Designing an antibody against a helix-turn-helix protein from Nostocaceae

The target is a helix-turn-helix type 11 domain-containing protein from Nostocaceae, or possibly one domain of it: MTQVNCSTEVRERTEIIISSDMISLYEKQFSRQEVAKELNISVRTLTRYLEFAIGLIPDLSVYVDEFGTLNRRRIDSCHVEYLREVTDLLKNFSKERVISILTRKYSPIEND

The starting antibody Fv, with its heavy (H:) and light (L:) chains each numbered sequentially: VH: EVQLQQSGPELVKPGASVKMSCKASGYNFTIFFMHWVKQKPGQGLEWIGYIYPLEDYTKYNEKFKGKATLTSDKSSSTAYMELSSLTSEDSAVYYCARFYVKNYWGQGTLVTVSA VL: DIVMTQSPATLSVTPGDRVSLSCRASQSVGSYLHWYRQKSHESPRLLIKYASTLASGIPSRFSGSGSGSDFTLSINSVEPEDVGVYYCQNSYGGTYTFGSGTKLEIK

This is the structural model for those sequences.
């Protein structure tokens, strides 16, 4: 289950009141080094995969400007799953096949 | 500033081919799709297809398979479209466009097919 | 293949009028529907993206609504510079089909 929104209301076991600490935990961001380690790839490979995915997955456009320059923004926790999907697809399919799968799924066009 | 500069007008005979260009400047050409759109005089817009220069991946509207060929040259940041076996139905303005992150259009290339 | 049908084909209005332009898709496209205006002798310009989000630099008199298969572009007070042809475009499933167009004229 993949959500576009990286924020989630979290109801811990018996606690039902959402605090600022709970919101901060849910909105966790990771360094590129942390994401690369989680995906068992190099930081250089992660950068290549991010560049590949930015044109295919609109939610990842937050990591690039209109001139195509990648920023150094930390990776939102929910976006790690997009990068895992890309990594897994590239392990099993050609780049041509992966582009077809992702473009049919995400339909990239102008984003904010 | 981002610009898409298209090649000049073409006057060609039926049965010939034509290759037009779209030079991108002011951005990283390779990571954005470049789309091509046809507009016959006094008529609407038709999507032809796109090229993803990073991977040389193309996707075509089925109507234009066999008619249009999309290529790119990353070193010159230029996208190309070749139209083959020209007929009067190919007389149109052809636009290149980038739809993603921000929407940018070239000025159009007029192709006139005349006996 | 998704067919995009726009109505009316031509709309003649007086400056200050409120107008609505219709776009219908032959099957659901969710919110993957965008609106463009093309002035005479110019390239198309994006007005509305994802059915209802105003594109950068577009005046607030433009708005969009709808989802699924029925969409509307509204101009709450038409200005003379709004003359042109308006196209809807779907991007559902990674293809990019344009509608037939609605020509907006000033009386």
């Amino acid at each position: 289950m993949t959500q576009v929104n990286c924020s989630t209301e979290v109801r811990e076991r018996t606690e039902i009141i959402i605090s600022s600490d709970m919101i901060s935990l849910y909105e966790k961001q990771f360094s590129r080094q942390e994401v690369a380690k989680e995906l068992n790839i190099s930081v250089r490979t992660l950068t290549r995969y991010l560049e590949f995915a930015i044109g295919l997955i609109p939610d990842l456009s937050v990591y690039v400007d209109e001139f195509g320059t990648l920023n150094r923004r930390r990776i939102d926790s929910c976006h790690v799953e997009y990068l895992r999907e890309v990594t897994d697809l590239l392990k099993n399919f050609s780049k041509e096949r992966v582009i077809s799968i992702l473009t049919r799924k995400y339909s990239p066009i102008e984003n904010d | 500033e981002v610009q898409l500069q298209q090649s000049g007008p073409e006057l060609v005979k039926p049965g010939a081919s034509v290759k037009m260009s779209c030079k991108a400047s002011g951005y990283n050409f390779t990571i954005f799709f470049m789309h091509w759109v046809k507009q016959k005089p006094g008529q609407g817009l038709e999507w032809i297809g796109y090229i993803y220069p990073l991977e040389d991946y193309t996707k075509y509207n089925e109507k234009f398979k066999g008619k249009a060929t999309l290529t790119s040259d990353k070193s010159s940041s230029t996208a190309y479209m070749e139209l083959s076996s020209l007929t009067s139905e190919d007389s149109a303005v052809y636009y290149c466009a980038r739809f993603y992150v921000k929407n940018y259009w070239g000025q159009g290339t007029l192709v006139t097919v005349s006996a | 293949d998704i067919v995009m049908t726009q109505s009316p084909a031509t709309l003649s209005v007086t400056p200050g009028d409120r107008v609505s332009l219709s776009c219908r898709a032959s099957q659901s496209v969710g919110s993957y529907l965008h609106w463009y205006r093309q002035k005479s002798h110019e390239s198309p310009r994006l007005l509305i993206k994802y059915a209802s989000t105003l594109a950068s630099g577009i005046p607030s008199r433009f708005s969009g609504s709808g989802s699924g298969s029925d969409f509307t572009l509204s101009i709450n007070s038409v200005e003379p510079e709004d003359v042109g042809v308006y196209y809807c475009q779907n991007s559902y499933g990674g293809t990019y089909t344009f509608g037939s167009g609605t020509k907006l004229e000033i009386k």

All structures and binding effects described here are predicted by a computer model, not measured.

1. Problem: H:Tyr50 grazes target Thr103, H:Tyr57 rests against target Glu96 and Ile99, and H:Arg98 hydrogen-bonds to the backbone of target Glu66. What follows from arginine in place of both tyrosines and serine in place of H:Arg98? Solution: Computed binding drops sharply, so the starting design remains the reference, the best design so far. The candidate has no reliable pose. Trading aromatic surfaces for charges could be costly, as could shortening H:Arg98, but the effects cannot be separated.

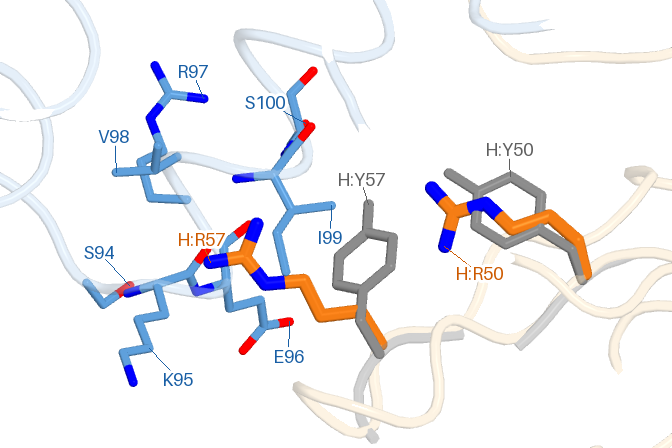
Arginine in place of H:Tyr50 and H:Tyr57, overlaid on the earlier pose near target Glu96, Ile99 and Ser100, with old side chains gray, new ones orange and target residues blue. The close-ups each come from a single predicted structure, whose polar contacts are dashed; some don't hold up in repeat predictions, and the text doesn't count them.

2. Problem: H:Glu55 lies against target Phe52, Lys95 and Ile99 and forms a salt bridge with that lysine. How does tyrosine in place of H:Glu55 fare? Solution: It is predicted to be deleterious. The ring touches the same residues, but the salt bridge disappears and H:Ile31 loses contact with target Glu51. Packing apparently cannot make up for a negative charge beside the lysine.

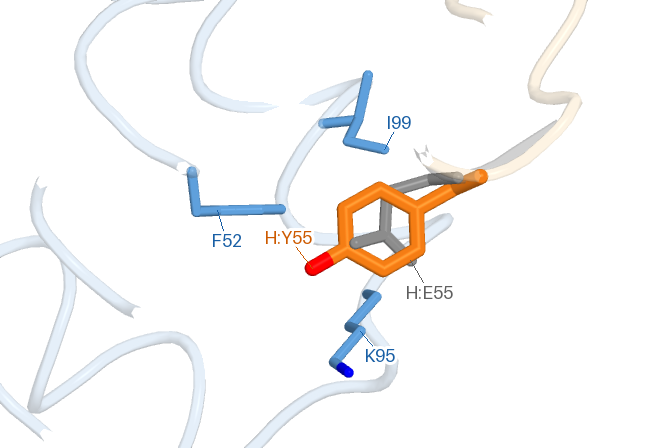
Tyrosine in place of H:Glu55, beside target Phe52, Lys95 and Ile99.

3. Problem: H:Phe32, in the first heavy-chain binding loop (CDR-H1), sits against target Gly68. What does valine in place of H:Phe32 do? Solution: The modelled interaction gets weaker. Valine makes no lasting contact, and neighboring contacts with target Glu66 and Phe67 are lost, although H:Val101 gains a backbone hydrogen bond with target Asn111. The smaller side chain probably leaves this target loop less well supported.

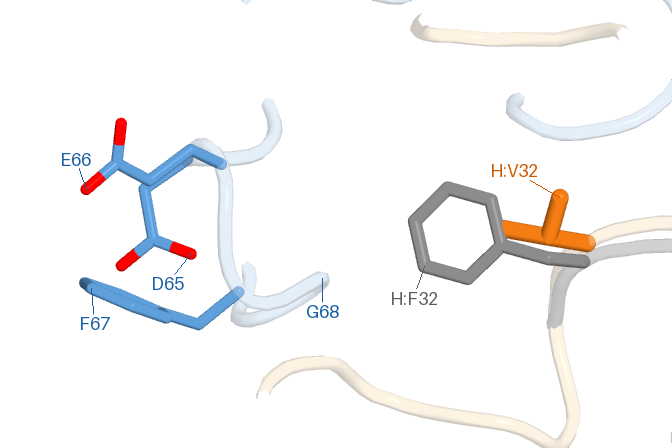
Valine in place of H:Phe32, near target Glu66, Phe67 and Gly68.

4. Problem: At the same position facing target Gly68, what about histidine in place of H:Phe32? Solution: This candidate is far inferior by the score, and the model cannot place it with confidence. Histidine is aromatic but smaller and more polar than phenylalanine. Taken with valine, it suggests that the site prefers a large nonpolar ring.

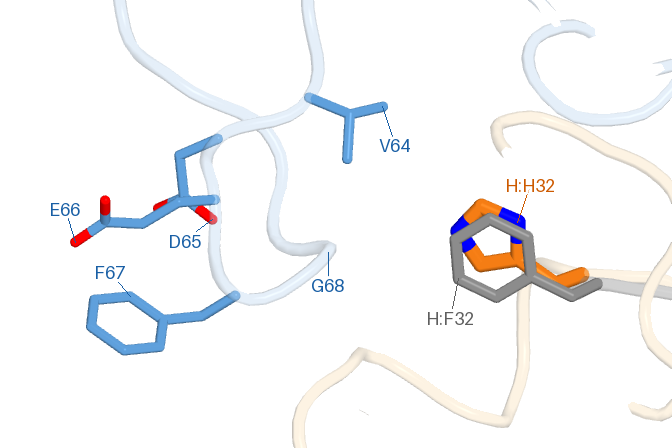
Histidine in place of H:Phe32, near target Val64, Phe67 and Gly68.

5. Problem: H:Phe32 touches target Gly68, H:Val101 touches target Glu66, and the backbone of L:Gly93 hydrogen-bonds to target Ser107. What happens with tyrosine in place of H:Phe32, histidine in place of H:Val101 and tryptophan in place of L:Gly93? Solution: The combination is expected to hurt badly, and no dependable pose emerges. Every substitution adds bulk, so crowding is plausible, but none can be singled out.

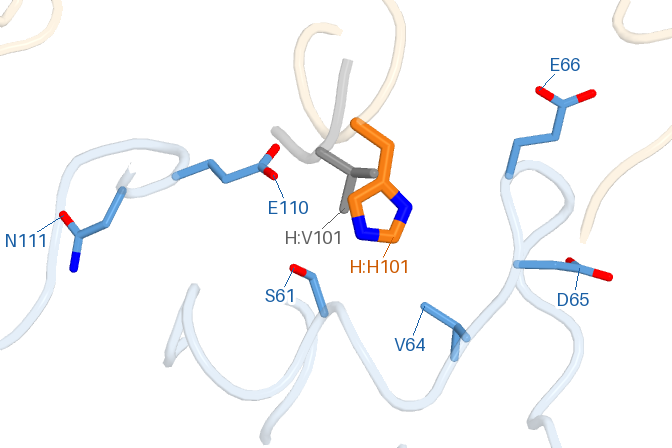
Histidine in place of H:Val101, near target Glu66, Glu110 and Asn111.

6. Problem: H:Gly26, in CDR-H1, only brushes target Phe67. What is the effect of arginine in place of H:Gly26? Solution: Computed binding goes up, and this candidate becomes the reference. Arginine hardly reaches target Phe67 either. H:Val101 gains a backbone hydrogen bond with target Asn111, but that bond also appeared in candidate 3, so the contacts do not readily explain the gain.

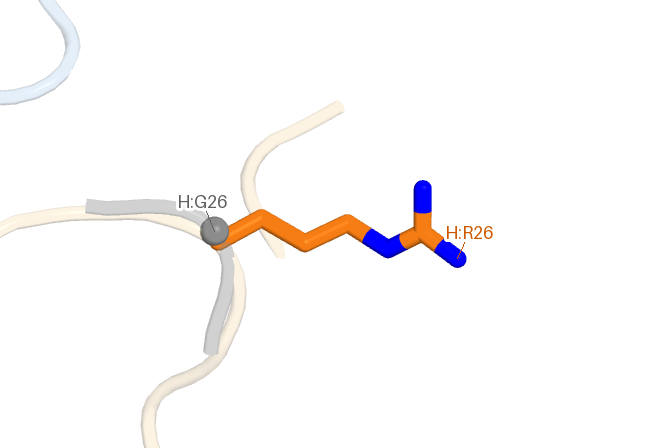
Arginine in place of H:Gly26, with no target residue close enough to be drawn.

7. Problem: Next door, H:Tyr27 leans on target Phe67. How does phenylalanine in place of H:Tyr27 compare? Solution: It is inferior by the score. The ring still meets target Phe67, while the distant L:Gly94 loses its backbone hydrogen bond to target Ser107. The missing hydroxyl had no evident target partner, so its role may be indirect.

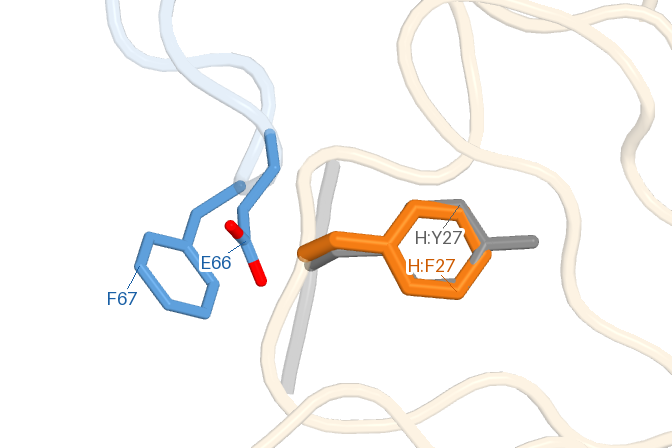
Phenylalanine in place of H:Tyr27, beside target Glu66 and Phe67.

8. Problem: H:Tyr52, in CDR-H2, hydrogen-bonds to the backbone of target Phe52 and nestles against target Leu56 and Ile99. What comes of valine in place of H:Tyr52? Solution: The modelled interaction gets much weaker. Valine holds no consistent contact, and the bond between H:Val101 and target Asn111 goes too. Tyrosine likely suits this spot because it both covers nonpolar side chains and reaches the backbone with its hydroxyl.

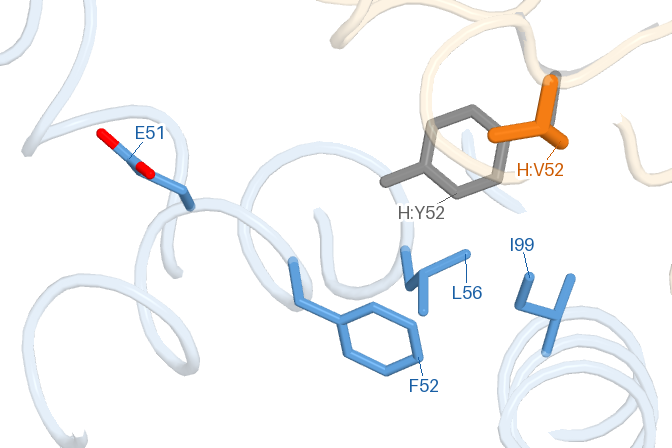
Valine in place of H:Tyr52, near target Phe52, Leu56 and Ile99.

9. Problem: H:Tyr57 lies along a helix, touching target Glu96 and Ile99. What results from tryptophan in place of H:Tyr57? Solution: The substitution is predicted to be strongly deleterious, and the pose becomes uncertain. The larger ring system may fit poorly against the helix, though there are no trustworthy contacts to confirm this.

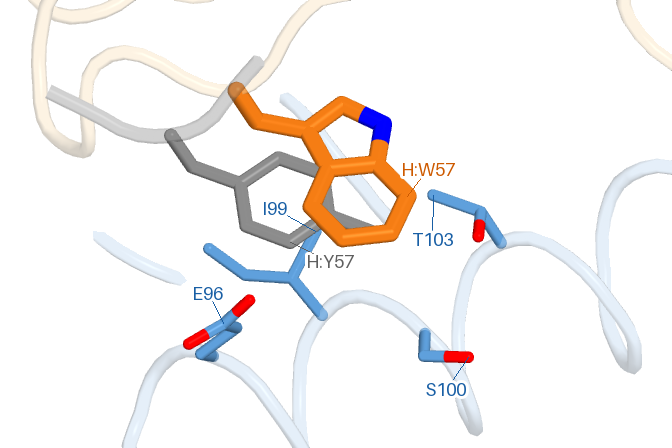
Tryptophan in place of H:Tyr57, near target Glu96, Ile99, Ser100 and Thr103.

10. Problem: H:Val101, in CDR-H3, touches target Glu66 and shares a backbone hydrogen bond with target Asn111. In CDR-L3, the backbone of L:Ser91 bonds to target Ser107, while L:Gly93 now only skims target Thr103, Arg104 and Ser107. What about proline in place of H:Val101, asparagine in place of L:Ser91 and glutamine in place of L:Gly93? Solution: The set is expected to help, and it joins H:Arg26 in the new reference. Proline keeps the bond to target Asn111. Asparagine retains the backbone bond to target Ser107, lies against that residue and adds a side-chain bond to its backbone. Glutamine meets target Arg104 and bonds to target Ser107 through its own backbone. H:Phe32 reaches target Ile54, while several contacts with target Glu66 lapse. Closer polar pairing around the serine may outweigh those losses, but the credit belongs to the set.

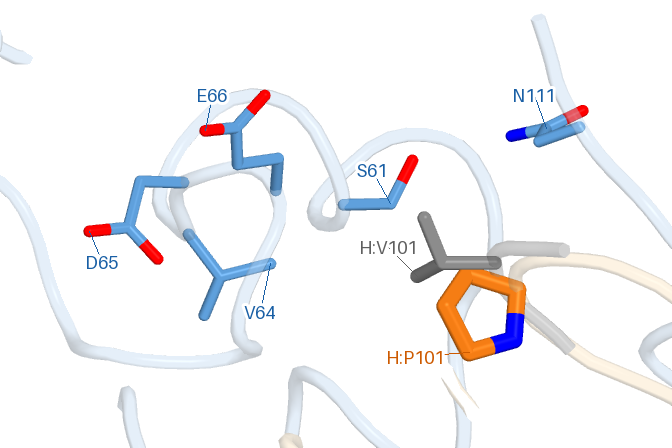
Proline in place of H:Val101, near target Val64, Glu66 and Asn111.

11. Problem: L:Tyr50, in CDR-L2, covers target Ile109 and hydrogen-bonds to its backbone. What does glycine in place of L:Tyr50 do? Solution: It is predicted to be neutral, and the reference keeps its tyrosine. Glycine makes no persistent contact. Other residues, including H:Tyr100 and L:His34, also meet target Ile109, which may make this ring dispensable.

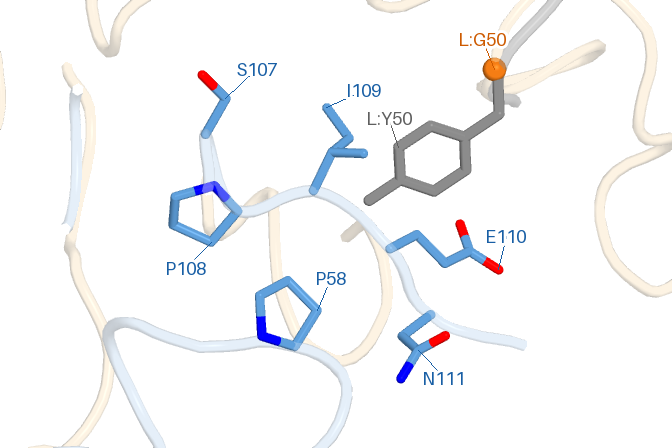
Glycine in place of L:Tyr50, near target Ile109, Glu110 and Asn111.

12. Problem: H:Tyr100, in CDR-H3, hydrogen-bonds to the backbone of target Ile54 and touches target Ile54, Gly55, Pro58, Ser61, Pro108 and Ile109. How does glycine in place of H:Tyr100 fare? Solution: Computed binding falls steeply. Glycine merely grazes target Ile109 and Glu110, and the neighboring backbone bonds to target Glu110 and Asn111 vanish, although contacts with target Glu66 return. This ring seems to anchor the loop by filling a largely nonpolar space between a target helix and the C-terminal tail.

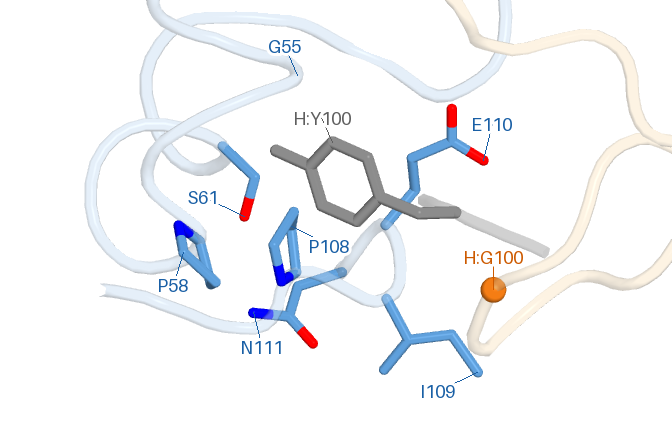
Glycine in place of H:Tyr100, near target Gly55, Pro58, Pro108 and Ile109.

13. Problem: H:Arg26 brushes target Phe67, L:Tyr50 touches and bonds to target Ile109, and L:Asn91 does the same with target Ser107. What follows from tyrosine in place of H:Arg26, threonine in place of L:Tyr50 and histidine in place of L:Asn91? Solution: Together they are expected to hurt. The new tyrosine stays peripheral and threonine makes no regular contact. Histidine touches target Ser107 without bonding to it, and L:Gln93 and L:Gly94 also lose their bonds to that serine. This broken network is a likely cause, though removing H:Arg26 may contribute.

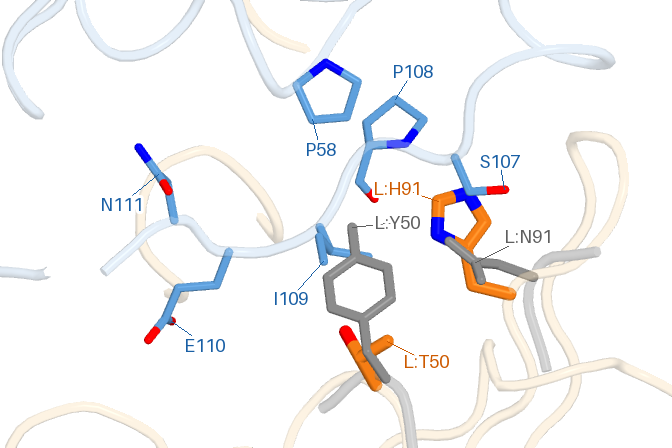
Histidine in place of L:Asn91 and threonine in place of L:Tyr50, near target Ser107, Pro108 and Ile109.

14. Problem: H:Tyr52 bonds to the backbone of target Phe52 and touches target Leu56 and Ile99, while L:His34 and L:Tyr50 both meet target Ile109. What happens with methionine in place of H:Tyr52, tryptophan in place of L:His34 and valine in place of L:Tyr50? Solution: The candidate is far inferior by the score. Methionine preserves the packing but not the hydrogen bond, tryptophan still meets target Ile109, and valine loses touch. Other contacts with target Ser107 and Ile109 fall away. Since glycine was tolerated at L:50, the missing H:Tyr52 hydroxyl and crowding by tryptophan are the likelier causes.

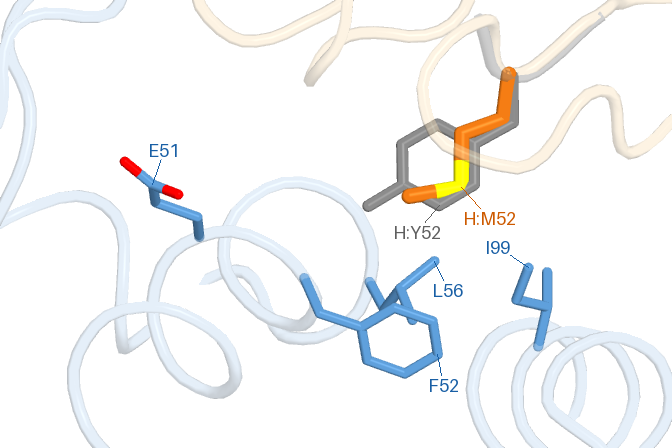
Methionine in place of H:Tyr52, near target Phe52, Leu56 and Ile99.

15. Problem: H:Asn28 bonds to the backbones of target Phe67 and Gly68, H:Phe33 rests on target Leu56 and Thr103, and L:Asn91 bonds to target Ser107. What about arginine in place of H:Asn28, histidine in place of H:Phe33 and serine in place of L:Asn91? Solution: The modelled interaction weakens. Arginine gains a salt bridge with target Glu51 but drops the bond to target Gly68. Histidine bonds to target Thr103 but leaves target Leu56, and serine keeps only the backbone bond to target Ser107. The new polar contacts apparently fail to repay the lost packing and bonds, though no substitution is isolated.

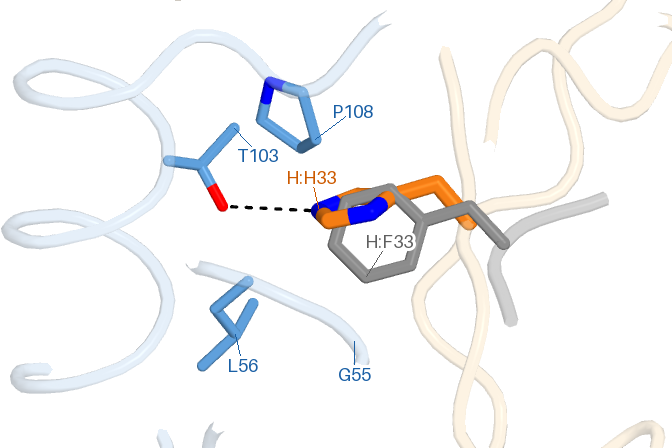
Histidine in place of H:Phe33, near target Leu56, Thr103 and Pro108.

16. Problem: L:Asn91 holds target Ser107 through both its backbone and its side chain. What is the effect of isoleucine in place of L:Asn91 alone? Solution: Computed binding goes down a long way. Isoleucine keeps the backbone bond and touches target Ile109, but the side-chain bond is gone, as is the bond from L:Tyr50 to target Ile109. A polar group able to reach the target backbone appears to matter here, consistent with the histidine and serine candidates.

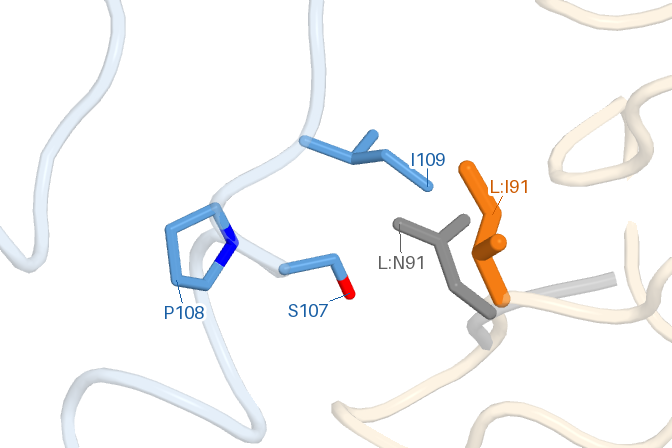
Isoleucine in place of L:Asn91, beside target Ser107, Pro108 and Ile109.

17. Problem: H:Asn28 pairs backbone to backbone with target Phe67, while its side chain lies against target Gly68 and bonds to its backbone. How does glycine in place of H:Asn28 compare? Solution: The modelled interaction is about as strong as before, and the reference stands. The contacts with target Gly68 disappear, but the pairing with target Phe67 survives. That bond needs no side chain, which probably explains the tolerance.

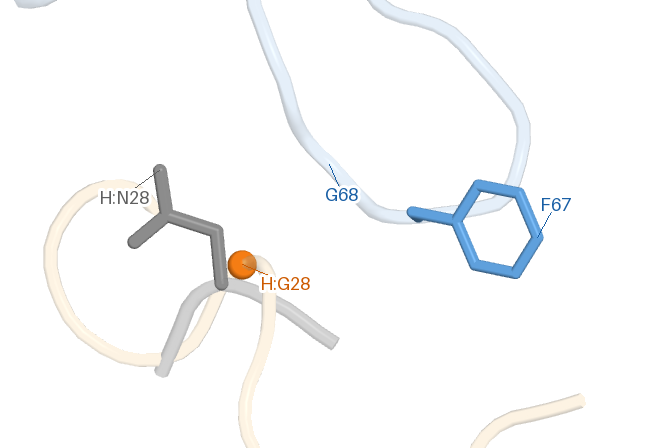
Glycine in place of H:Asn28, beside target Phe67 and Gly68.

18. Problem: H:Phe99, in CDR-H3, presses on target Ile109 and shares a backbone hydrogen bond with target Glu110. What does valine in place of H:Phe99 do? Solution: It is predicted to be beneficial and enters the reference. Valine keeps both contacts. H:Phe33 now reaches target Pro108, L:Tyr50 meets target Asn111, and L:Asn91 adds a bond to the side chain of target Ser107, while the hydrogen bonds made by H:Pro101, L:Tyr50 and L:Gln93 lapse. The smaller side chain may let the target's tail settle more comfortably between the chains.

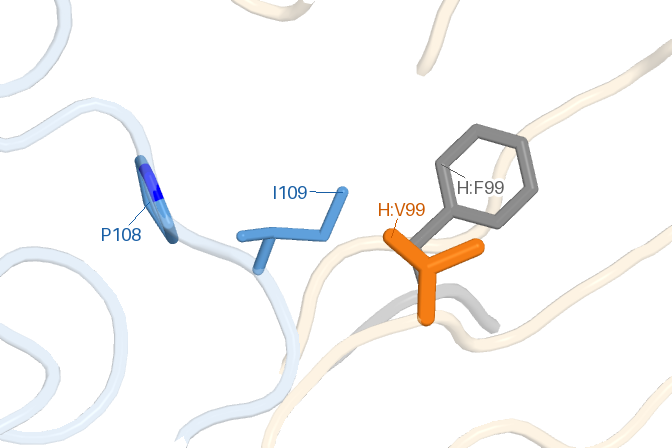
Valine in place of H:Phe99, beside target Pro108 and Ile109.

Candidate 18 is the best overall, carrying H:Arg26, H:Val99, H:Pro101, L:Asn91 and L:Gln93. Its predicted binding is far stronger than the starting design's, and its interface is modelled with confidence.

The final sequences: VH: EVQLQQSGPELVKPGASVKMSCKASRYNFTIFFMHWVKQKPGQGLEWIGYIYPLEDYTKYNEKFKGKATLTSDKSSSTAYMELSSLTSEDSAVYYCARVYPKNYWGQGTLVTVSA VL: DIVMTQSPATLSVTPGDRVSLSCRASQSVGSYLHWYRQKSHESPRLLIKYASTLASGIPSRFSGSGSGSDFTLSINSVEPEDVGVYYCQNNYQGTYTFGSGTKLEIK

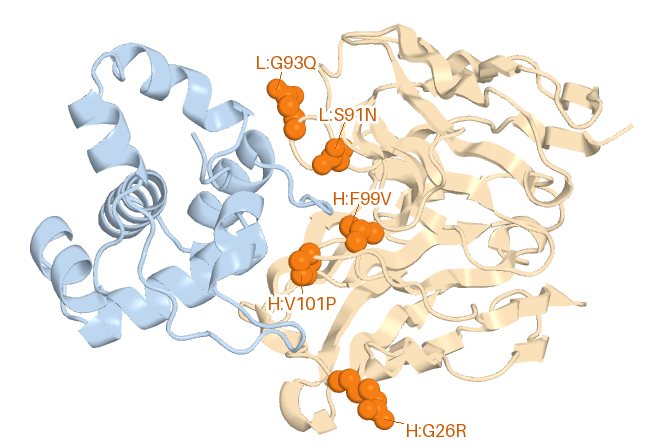
The whole final complex, with the target pale blue, the binder pale orange and side chains that differ from the start as orange spheres.

What does this target want from a binder? On its helices, the predictions favor tyrosines that combine packing with a hydrogen bond to the backbone: H:Tyr100 between target Ile54 and the tail, and H:Tyr52 by target Phe52, Leu56 and Ile99. They also favor a negative charge at H:55 opposite target Lys95, and tyrosine over tryptophan at H:57.

Along the tail, the predictions favor a compact nonpolar residue at H:99 against target Ile109 and asparagine at L:91 to hydrogen-bond with target Ser107. H:Pro101 and L:Gln93 are supported only as part of a set. By the loop containing target Phe67 and Gly68, H:Tyr27 and H:Phe32 are preferred, and arginine is favored at H:26 for reasons that remain unclear.

The side chains at H:28 and L:50 appear dispensable despite their contacts. The predictions argue against shrinking H:Phe32, H:Tyr52 or H:Tyr100, giving up the salt bridge to target Lys95, or placing a nonpolar side chain at L:91.